Antibody mutations at the surface of a DUF1330 protein

How does an antibody hold a surface where greasy side chains lie right beside charged ones? Covering the hydrophobic parts is generally rewarding, but every polar group that loses its water along the way needs a new partner. That was the problem posed by our target, a DUF1330 domain-containing protein from Sphingomonadaceae.

Here is the target sequence: MKTMLRAGLMAAALTCAAPLLAQTYPADPGDFTDVSMIKVLPGGDTAYTQFLATEWKKQQEFAKSQGWIKSYKVMSNLYPREGEPDLYLMVTYADMPNAQAAMKQRDAYLAWQKKSLQTLDQESGDRGKFRTLVGSMLWGEVILK

And here is the starting antibody Fv: VH: QVQLQESGPGLVKPSETLSLTCTVSGDLDVFDVVHWVRQAPGKGLEWLGIIAVAGFTDYNTPFTSRLTISVDTSKNQFSLKLSSVTAADTAVYYCARKGLHGSIHWGQGTLVTVSS VL: EIVLTQSPDFQSVTPKEKVTITCRASQSVGRDLHWYQQKPDQSPKLLIKHASTLMSGIPSRFSGSGSGTDFTLTINSLEAEDAATYYCQQSYEPPYTFGQGTKLEIK

Structure prediction before any mutation:
Amino acid sequence: MKTMLRAGLMAAALTCAAPLLAQTYPADPGDFTDVSMIKVLPGGDTAYTQFLATEWKKQQEFAKSQGWIKSYKVMSNLYPREGEPDLYLMVTYADMPNAQAAMKQRDAYLAWQKKSLQTLDQESGDRGKFRTLVGSMLWGEVILK
Amino acid sequence: QVQLQESGPGLVKPSETLSLTCTVSGDLDVFDVVHWVRQAPGKGLEWLGIIAVAGFTDYNTPFTSRLTISVDTSKNQFSLKLSSVTAADTAVYYCARKGLHGSIHWGQGTLVTVSS
Amino acid sequence: EIVLTQSPDFQSVTPKEKVTITCRASQSVGRDLHWYQQKPDQSPKLLIKHASTLMSGIPSRFSGSGSGTDFTLTINSLEAEDAATYYCQQSYEPPYTFGQGTKLEIK
């Protein structure tokens, strides 16, 4: 649900700088990626991985089929330091939705899920036995020329 | 609780290749990693390298030319090969599995002696 | 690579006394420093992770402190079963490294 409702006033600073420069700027903006940071709890390795491989993946495939996202991936932290997440759940948007588009996307998602908001909230809460959501980031790709 | 068991030949001749396996009970998570560590008799612990179930490997610098670590997920089995061994490679060899949440479990170790 | 130097190398200790073992890193490892106990003919056992987090099942007489380059393992009121070799280990950056070990014996 969090990845489906991303709305934001992203800075357009790069576009404001371009008309005043004599030379081309050496980088272009790329796609935006939502990054969910996950700490896995004892006993959660298999259970949370199973959720990601089934329900989470199905949610992303649906979003991809709707043209809302370009891609998704799950990355693990092979050399974790204290305080770092164990997993990064990454979802790359096709376009950042405005508020109206985000509401339509949410409604289509709920219709596809065929579950109440209450049920979805309960299921998310039940996963708290297996993992902690330790934060999120929104990354903008920098395409070097 | 996760169980690991190292196995190998016990005795290897100098200049030959030492080969060990580490068998992990239960299913391997794709995010699991295995560390290999050795301990020469009466000496401290020495990190040899790491392998992720997905196949990523990284080796301690002195071993980069002689060491190969691999995984066979169909057998829940990790392998270590150390070529061109000398008496200095005599040690107890351990595998240690680190799960996704960060717990680590050590095997019991297997002694390999390099002798003529 | 990061060198870990423990002190002392060896200590003979009277039961019920406090034991302090130090580990000094050649560069900062933040809090990514761990303590292992190894008894004769056994695998290493993780006691403390991330400088101060006591592992489940480890007696509360064990504690750890420090950050950066200087770390301490403390055993309050030593027991006979604590006779072992203790290693610090860093996971701040590969290659992972261990201290040379501190052997504790009971007087």

All structures here were predicted, and every effect on binding was judged from a model's assessment of the interface, without measurement. Antibody residues carry H: for the heavy chain or L: for the light chain, and target residues carry no prefix. Numbering runs sequentially along each chain and follows no antibody scheme.

Let us begin with a tour of the starting complex. On one side, the target's helical residues Asp45 and Thr49 lay alongside strand residues such as Val40, Val74 and Leu87. The heavy chain's first and third binding loops, CDR-H1 and CDR-H3, covered this region, with H:Phe31 and H:Leu100 supplying hydrophobic bulk. On the other side, a target loop ran through Leu78, Tyr79, Pro80, Arg81 and Glu82, facing CDR-H2 and the light chain. Each variant was made from the best design so far, which we will call the reference, and was compared with it.

1. We start in CDR-H3 with H:H101I, which decreased predicted affinity. In the reference, H:His101 lay against Val40, Leu41, Pro42 and Asp45, and it hydrogen-bonded to Asp45 through both its backbone and its side chain. Isoleucine has no polar side-chain atom to offer that aspartate, which may explain the loss. The variant could not be placed reliably on the target, however, so its own contacts remained unknown. Histidine stayed.

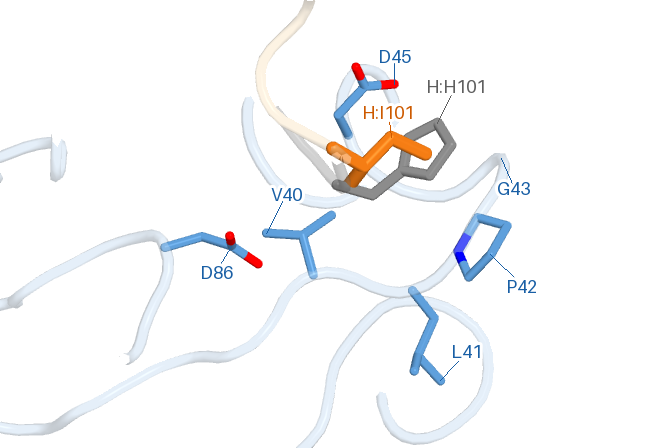
The H:H101I site, with the old side chain in gray, the new one in orange, and target residues including Val40, Pro42 and Asp45 in blue. The close-ups each come from a single predicted structure, whose polar contacts are dashed; a bond that most other predictions lack is treated as absent in the text.

2. H:D29N, in CDR-H1, outperformed the reference in silico. The aspartate had made a hydrogen bond to Thr49 in the target's helix. Asparagine kept that bond and added one to the backbone of Asp45. The two side chains are nearly the same size, but the amide can donate hydrogen bonds and brings no negative charge toward Asp45. Either property could have contributed, and this variant became the reference.

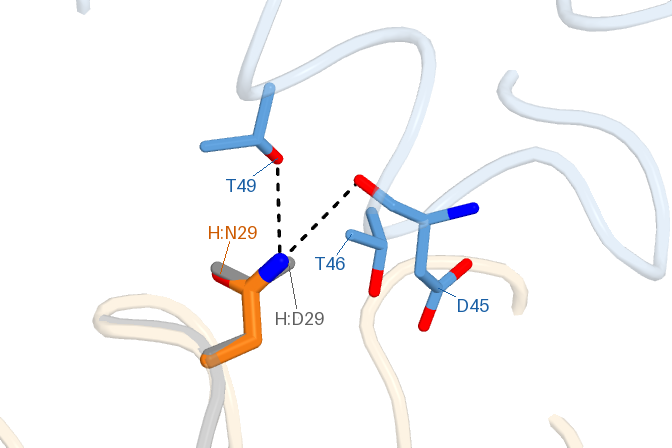
H:D29N beside target residues Asp45, Thr46 and Thr49.

3. Over in CDR-L3, the L:Y92L variant was expected to be a weaker binder. L:Tyr92 had rested against Arg81 while its backbone hydrogen-bonded to the same residue. A flat aromatic ring is a good partner for arginine, and a branched leucine probably could not supply the same surface. With no dependable model of the new complex, that remained an inference. The tyrosine was retained.

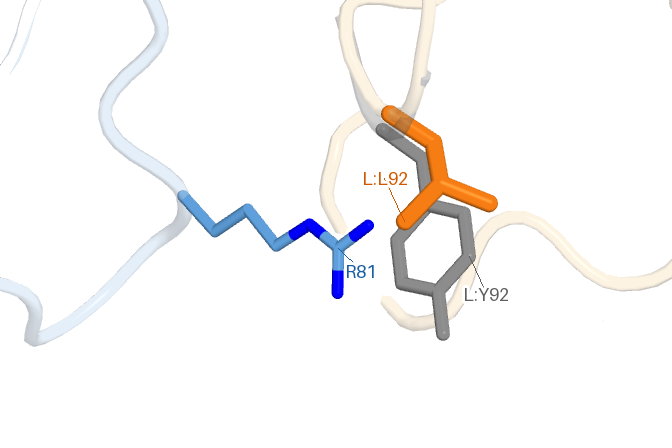
L:Y92L shown with the target's Arg81.

4. With L:D32I in CDR-L1, predicted affinity decreased sharply. The original aspartate sat against Arg81 and made a hydrogen bond to the backbone of Glu82. Think of what isoleucine takes away here: a hydrogen-bond acceptor, and a negative charge next to an arginine. The variant's binding geometry was uncertain, but a hydrophobic group plausibly suited this polar spot poorly. The mutation was dropped.

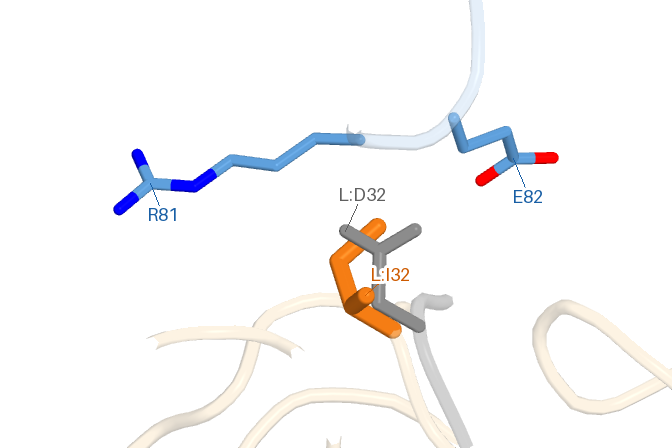
L:D32I with target residues Arg81 and Glu82.

5. H:H101R, back in CDR-H3, was computed to be unfavorable. You might have expected a positive charge to do well near Asp45. But histidine had combined its bonds to Asp45 with a fit against Val40, Leu41 and Pro42, and the long, flexible arginine may have been unable to do both. The prediction gave no trustworthy arrangement in which to check this, and the reference stood.

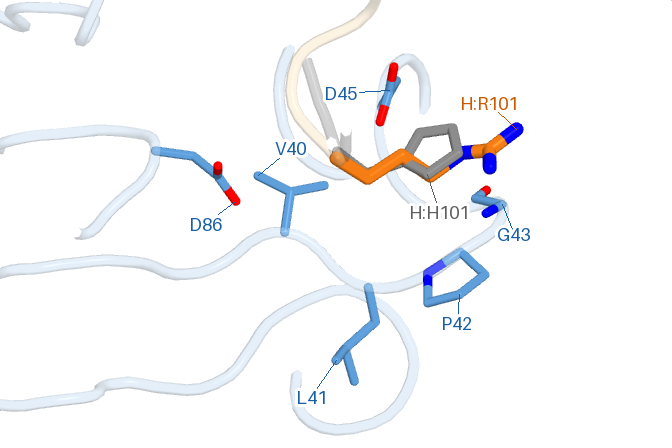
H:H101R among target residues including Val40, Leu41, Pro42, Asp45 and Asp86.

6. In the same loop, H:G99L increased predicted affinity. Glycine had only grazed Asp45, and leucine did no more, so the contacts did not explain the gain. Replacing glycine restricts a backbone, which might have steadied the loop that presents H:Leu100 and H:His101, although that is conjecture. The leucine was carried forward.

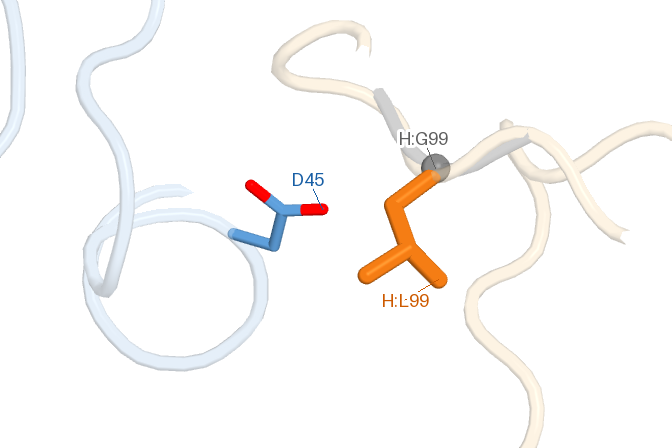
H:G99L near the target's Asp45.

7. The CDR-H2 variant H:F56M underperformed in silico. Phenylalanine had lain across both Leu78 and Tyr79 of the target loop, whereas methionine kept only the contact with Tyr79. Both side chains are hydrophobic, so the cost seems to have come from shape or flexibility, with the slender methionine leaving Leu78 less well covered. Phenylalanine remained in place.

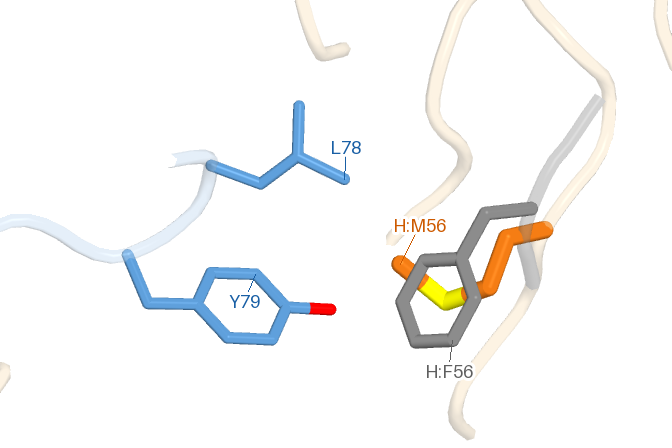
H:F56M alongside target residues Leu78 and Tyr79.

8. H:K98R, in CDR-H3, was expected to help binding. Lysine had made only glancing contact with Pro80. Arginine settled against that proline and formed a hydrogen bond to the backbone of Leu78. Notice that the charge did not change. The likely advantage was the guanidinium group, which reaches farther and combines a flat face with several hydrogen-bond donors. This variant became the new reference.

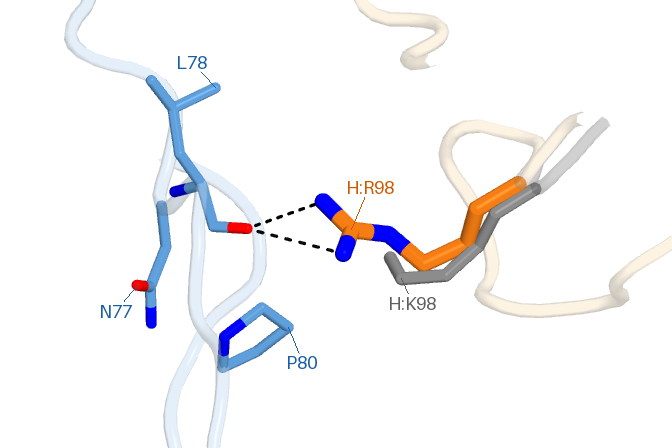
H:K98R with target residues Asn77, Leu78 and Pro80.

9. Removing a CDR-H3 side chain through H:H101G lowered predicted affinity. Glycine merely brushed Val40 and Asp86, and the histidine's packing and hydrogen bonds to Asp45 were gone. Next door, H:Leu100 also lost its backbone hydrogen bond to Asp45. This suggested that the histidine helped position its stretch of the loop as well as making contacts of its own. The mutation was not kept.

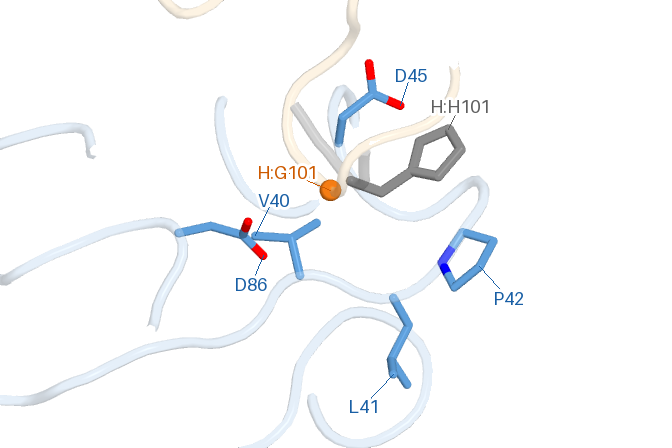
H:H101G facing target residues Val40, Leu41, Pro42, Asp45 and Asp86.

10. H:H101I, now made in the updated reference, was computed to be strongly unfavorable. Isoleucine still touched Val40, Pro42 and Asp45, but it lost Leu41 and the histidine's hydrogen bonds to Asp45. H:Leu100 also stopped packing against Asp45. H:Asn29 gained a hydrogen bond to that aspartate, evidently without making up the difference. Hydrophobic contact alone appeared insufficient at this position, and the reference was unchanged.

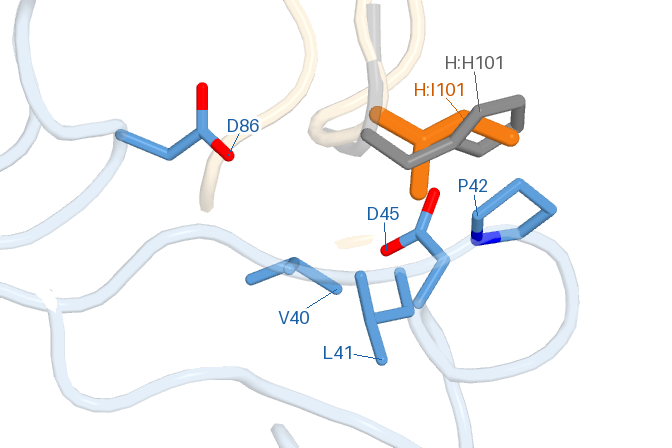
H:H101I and the target's Val40, Leu41, Pro42, Asp45 and Asp86.

11. H:D58T, in CDR-H2, gave a variant expected to be a much weaker binder. Aspartate had both hydrogen-bonded to Tyr79 and packed against it, while threonine preserved only the hydrogen bond. Over in CDR-H1, H:Asn29 lost its bond to Thr49 and H:Phe31 lost contact with Val74. A local change may therefore have shifted how the heavy chain sat on the target, even though the local hydrogen bond survived. Aspartate was retained.

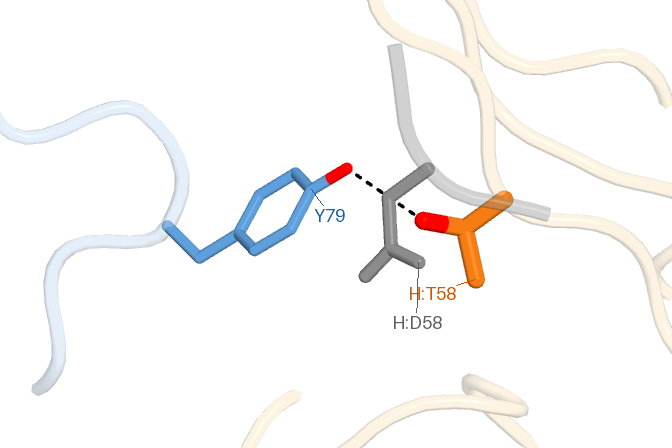
H:D58T next to the target's Tyr79.

12. In CDR-H1, H:V30T was expected to hurt binding. Valine had been in marginal contact with Thr49, and threonine, similar in shape but more polar, made no consistent contact with the target. Its neighbor H:Phe31 no longer reached Val74. One reading is that valine supported the loop conformation that placed this phenylalanine. Valine stayed.

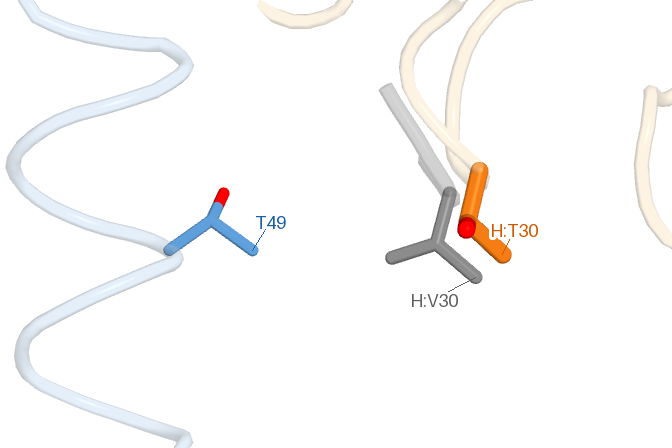
H:V30T shown with target residue Thr49.

13. The CDR-H2 mutation H:A54L was computed to be favorable. Neither alanine nor leucine made lasting contact with the target, so no direct interaction accounted for the result. The larger side chain could have altered packing within the antibody, but we cannot tell that from these contacts. The mutation joined the reference.

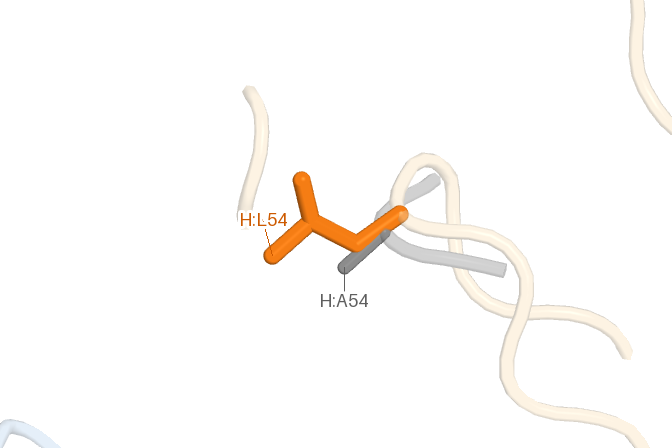
The H:A54L site, with no target residue near enough to be drawn.

14. Nearby, H:F56I left predicted affinity essentially unchanged. In this reference, phenylalanine packed against Leu78 alone, and isoleucine only skimmed that residue. Why was this tolerated when methionine had not been? Perhaps the position mattered less now that it no longer engaged Tyr79, or perhaps isoleucine suited the loop better. Both the background and the substitution differed, so we cannot separate those explanations. Phenylalanine was kept.

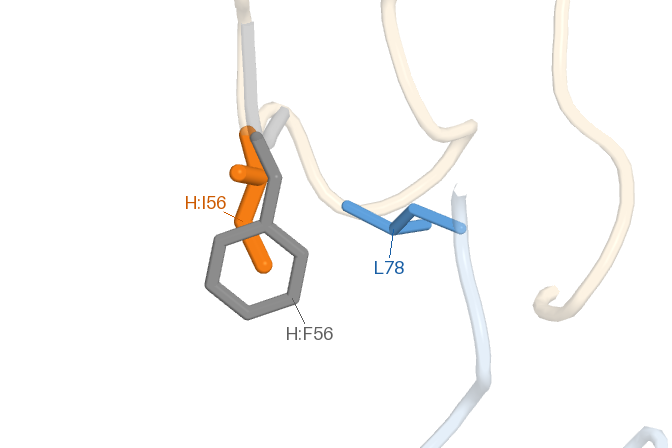
H:F56I beside the target's Leu78.

15. H:H101G, repeated in the reference that carried H:Leu54, underperformed in silico. As before, the histidine's packing and bonds to Asp45 gave way to faint contacts with Val40 and Asp86, and H:Leu100 lost its backbone bond to Asp45. This time H:Leu100 picked up contact with Asp86, which apparently did not compensate. The reference kept its histidine.

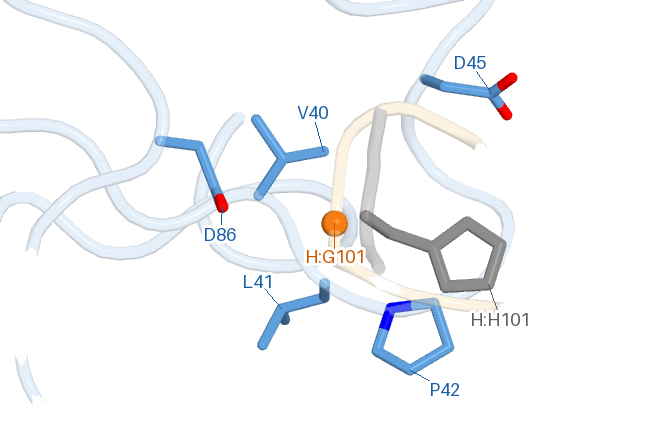
H:H101G with Val40, Leu41, Pro42, Asp45 and Asp86 of the target.

That brings us to the best design overall, H:D29N + H:A54L + H:K98R + H:G99L. It far outperformed the starting antibody in silico, and its interface was predicted with confidence.

Here is its sequence: VH: QVQLQESGPGLVKPSETLSLTCTVSGDLNVFDVVHWVRQAPGKGLEWLGIIAVLGFTDYNTPFTSRLTISVDTSKNQFSLKLSSVTAADTAVYYCARRLLHGSIHWGQGTLVTVSS VL: EIVLTQSPDFQSVTPKEKVTITCRASQSVGRDLHWYQQKPDQSPKLLIKHASTLMSGIPSRFSGSGSGTDFTLTINSLEAEDAATYYCQQSYEPPYTFGQGTKLEIK

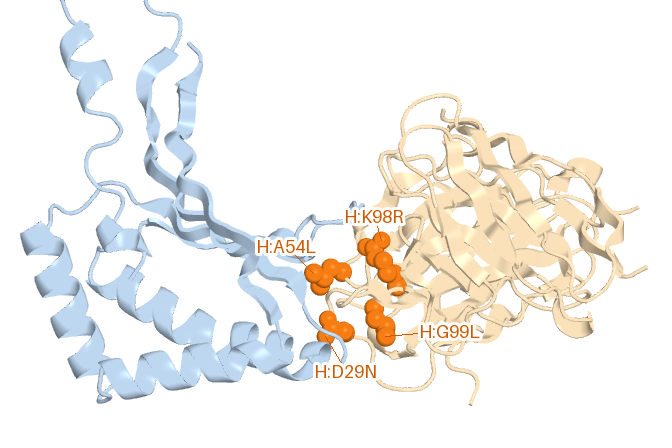
The whole final complex, with the target in pale blue, the antibody in pale orange, and the side chains that differ from the start as orange spheres.

So what does this target want from a binder? Around the helix and strands, the predictions favor hydrophobic cover together with polar partners for Asp45 and Thr49. In the final model, H:Phe31 lay against Thr49, Leu52, Val74, Ser76 and Leu87, while H:Leu100 covered Val40, Asp45 and Leu87, although neither position was varied. H:His101 supplied both packing and hydrogen bonding, and it was preferred to isoleucine, arginine and glycine. At the helix, the neutral amide of H:Asn29 was preferred to a carboxylate.

Along the target loop, the predictions favor side chains that reach the backbone, as H:Arg98 did at Leu78 and L:Asp32 did at Glu82. They also favor keeping H:Asp58 against Tyr79 and the aromatic L:Tyr92 against Arg81. Several unvaried residues completed this side: H:Trp47, H:Ile50, L:Pro94 and L:Tyr96 surrounded Tyr79, and L:Arg31 formed a salt bridge with Glu82. Near Leu78, H:Phe56 could give way to isoleucine, though methionine fared worse in an earlier background. At the margins, H:Val30, H:Leu54 and H:Leu99 were preferred despite little or no target contact.

What the predictions argue against most strongly is replacing a well-placed polar residue, such as L:Asp32, H:Asp58 or H:His101, with one that can do only part of its job. At those positions, they favor a side chain that packs and hydrogen-bonds at the same time.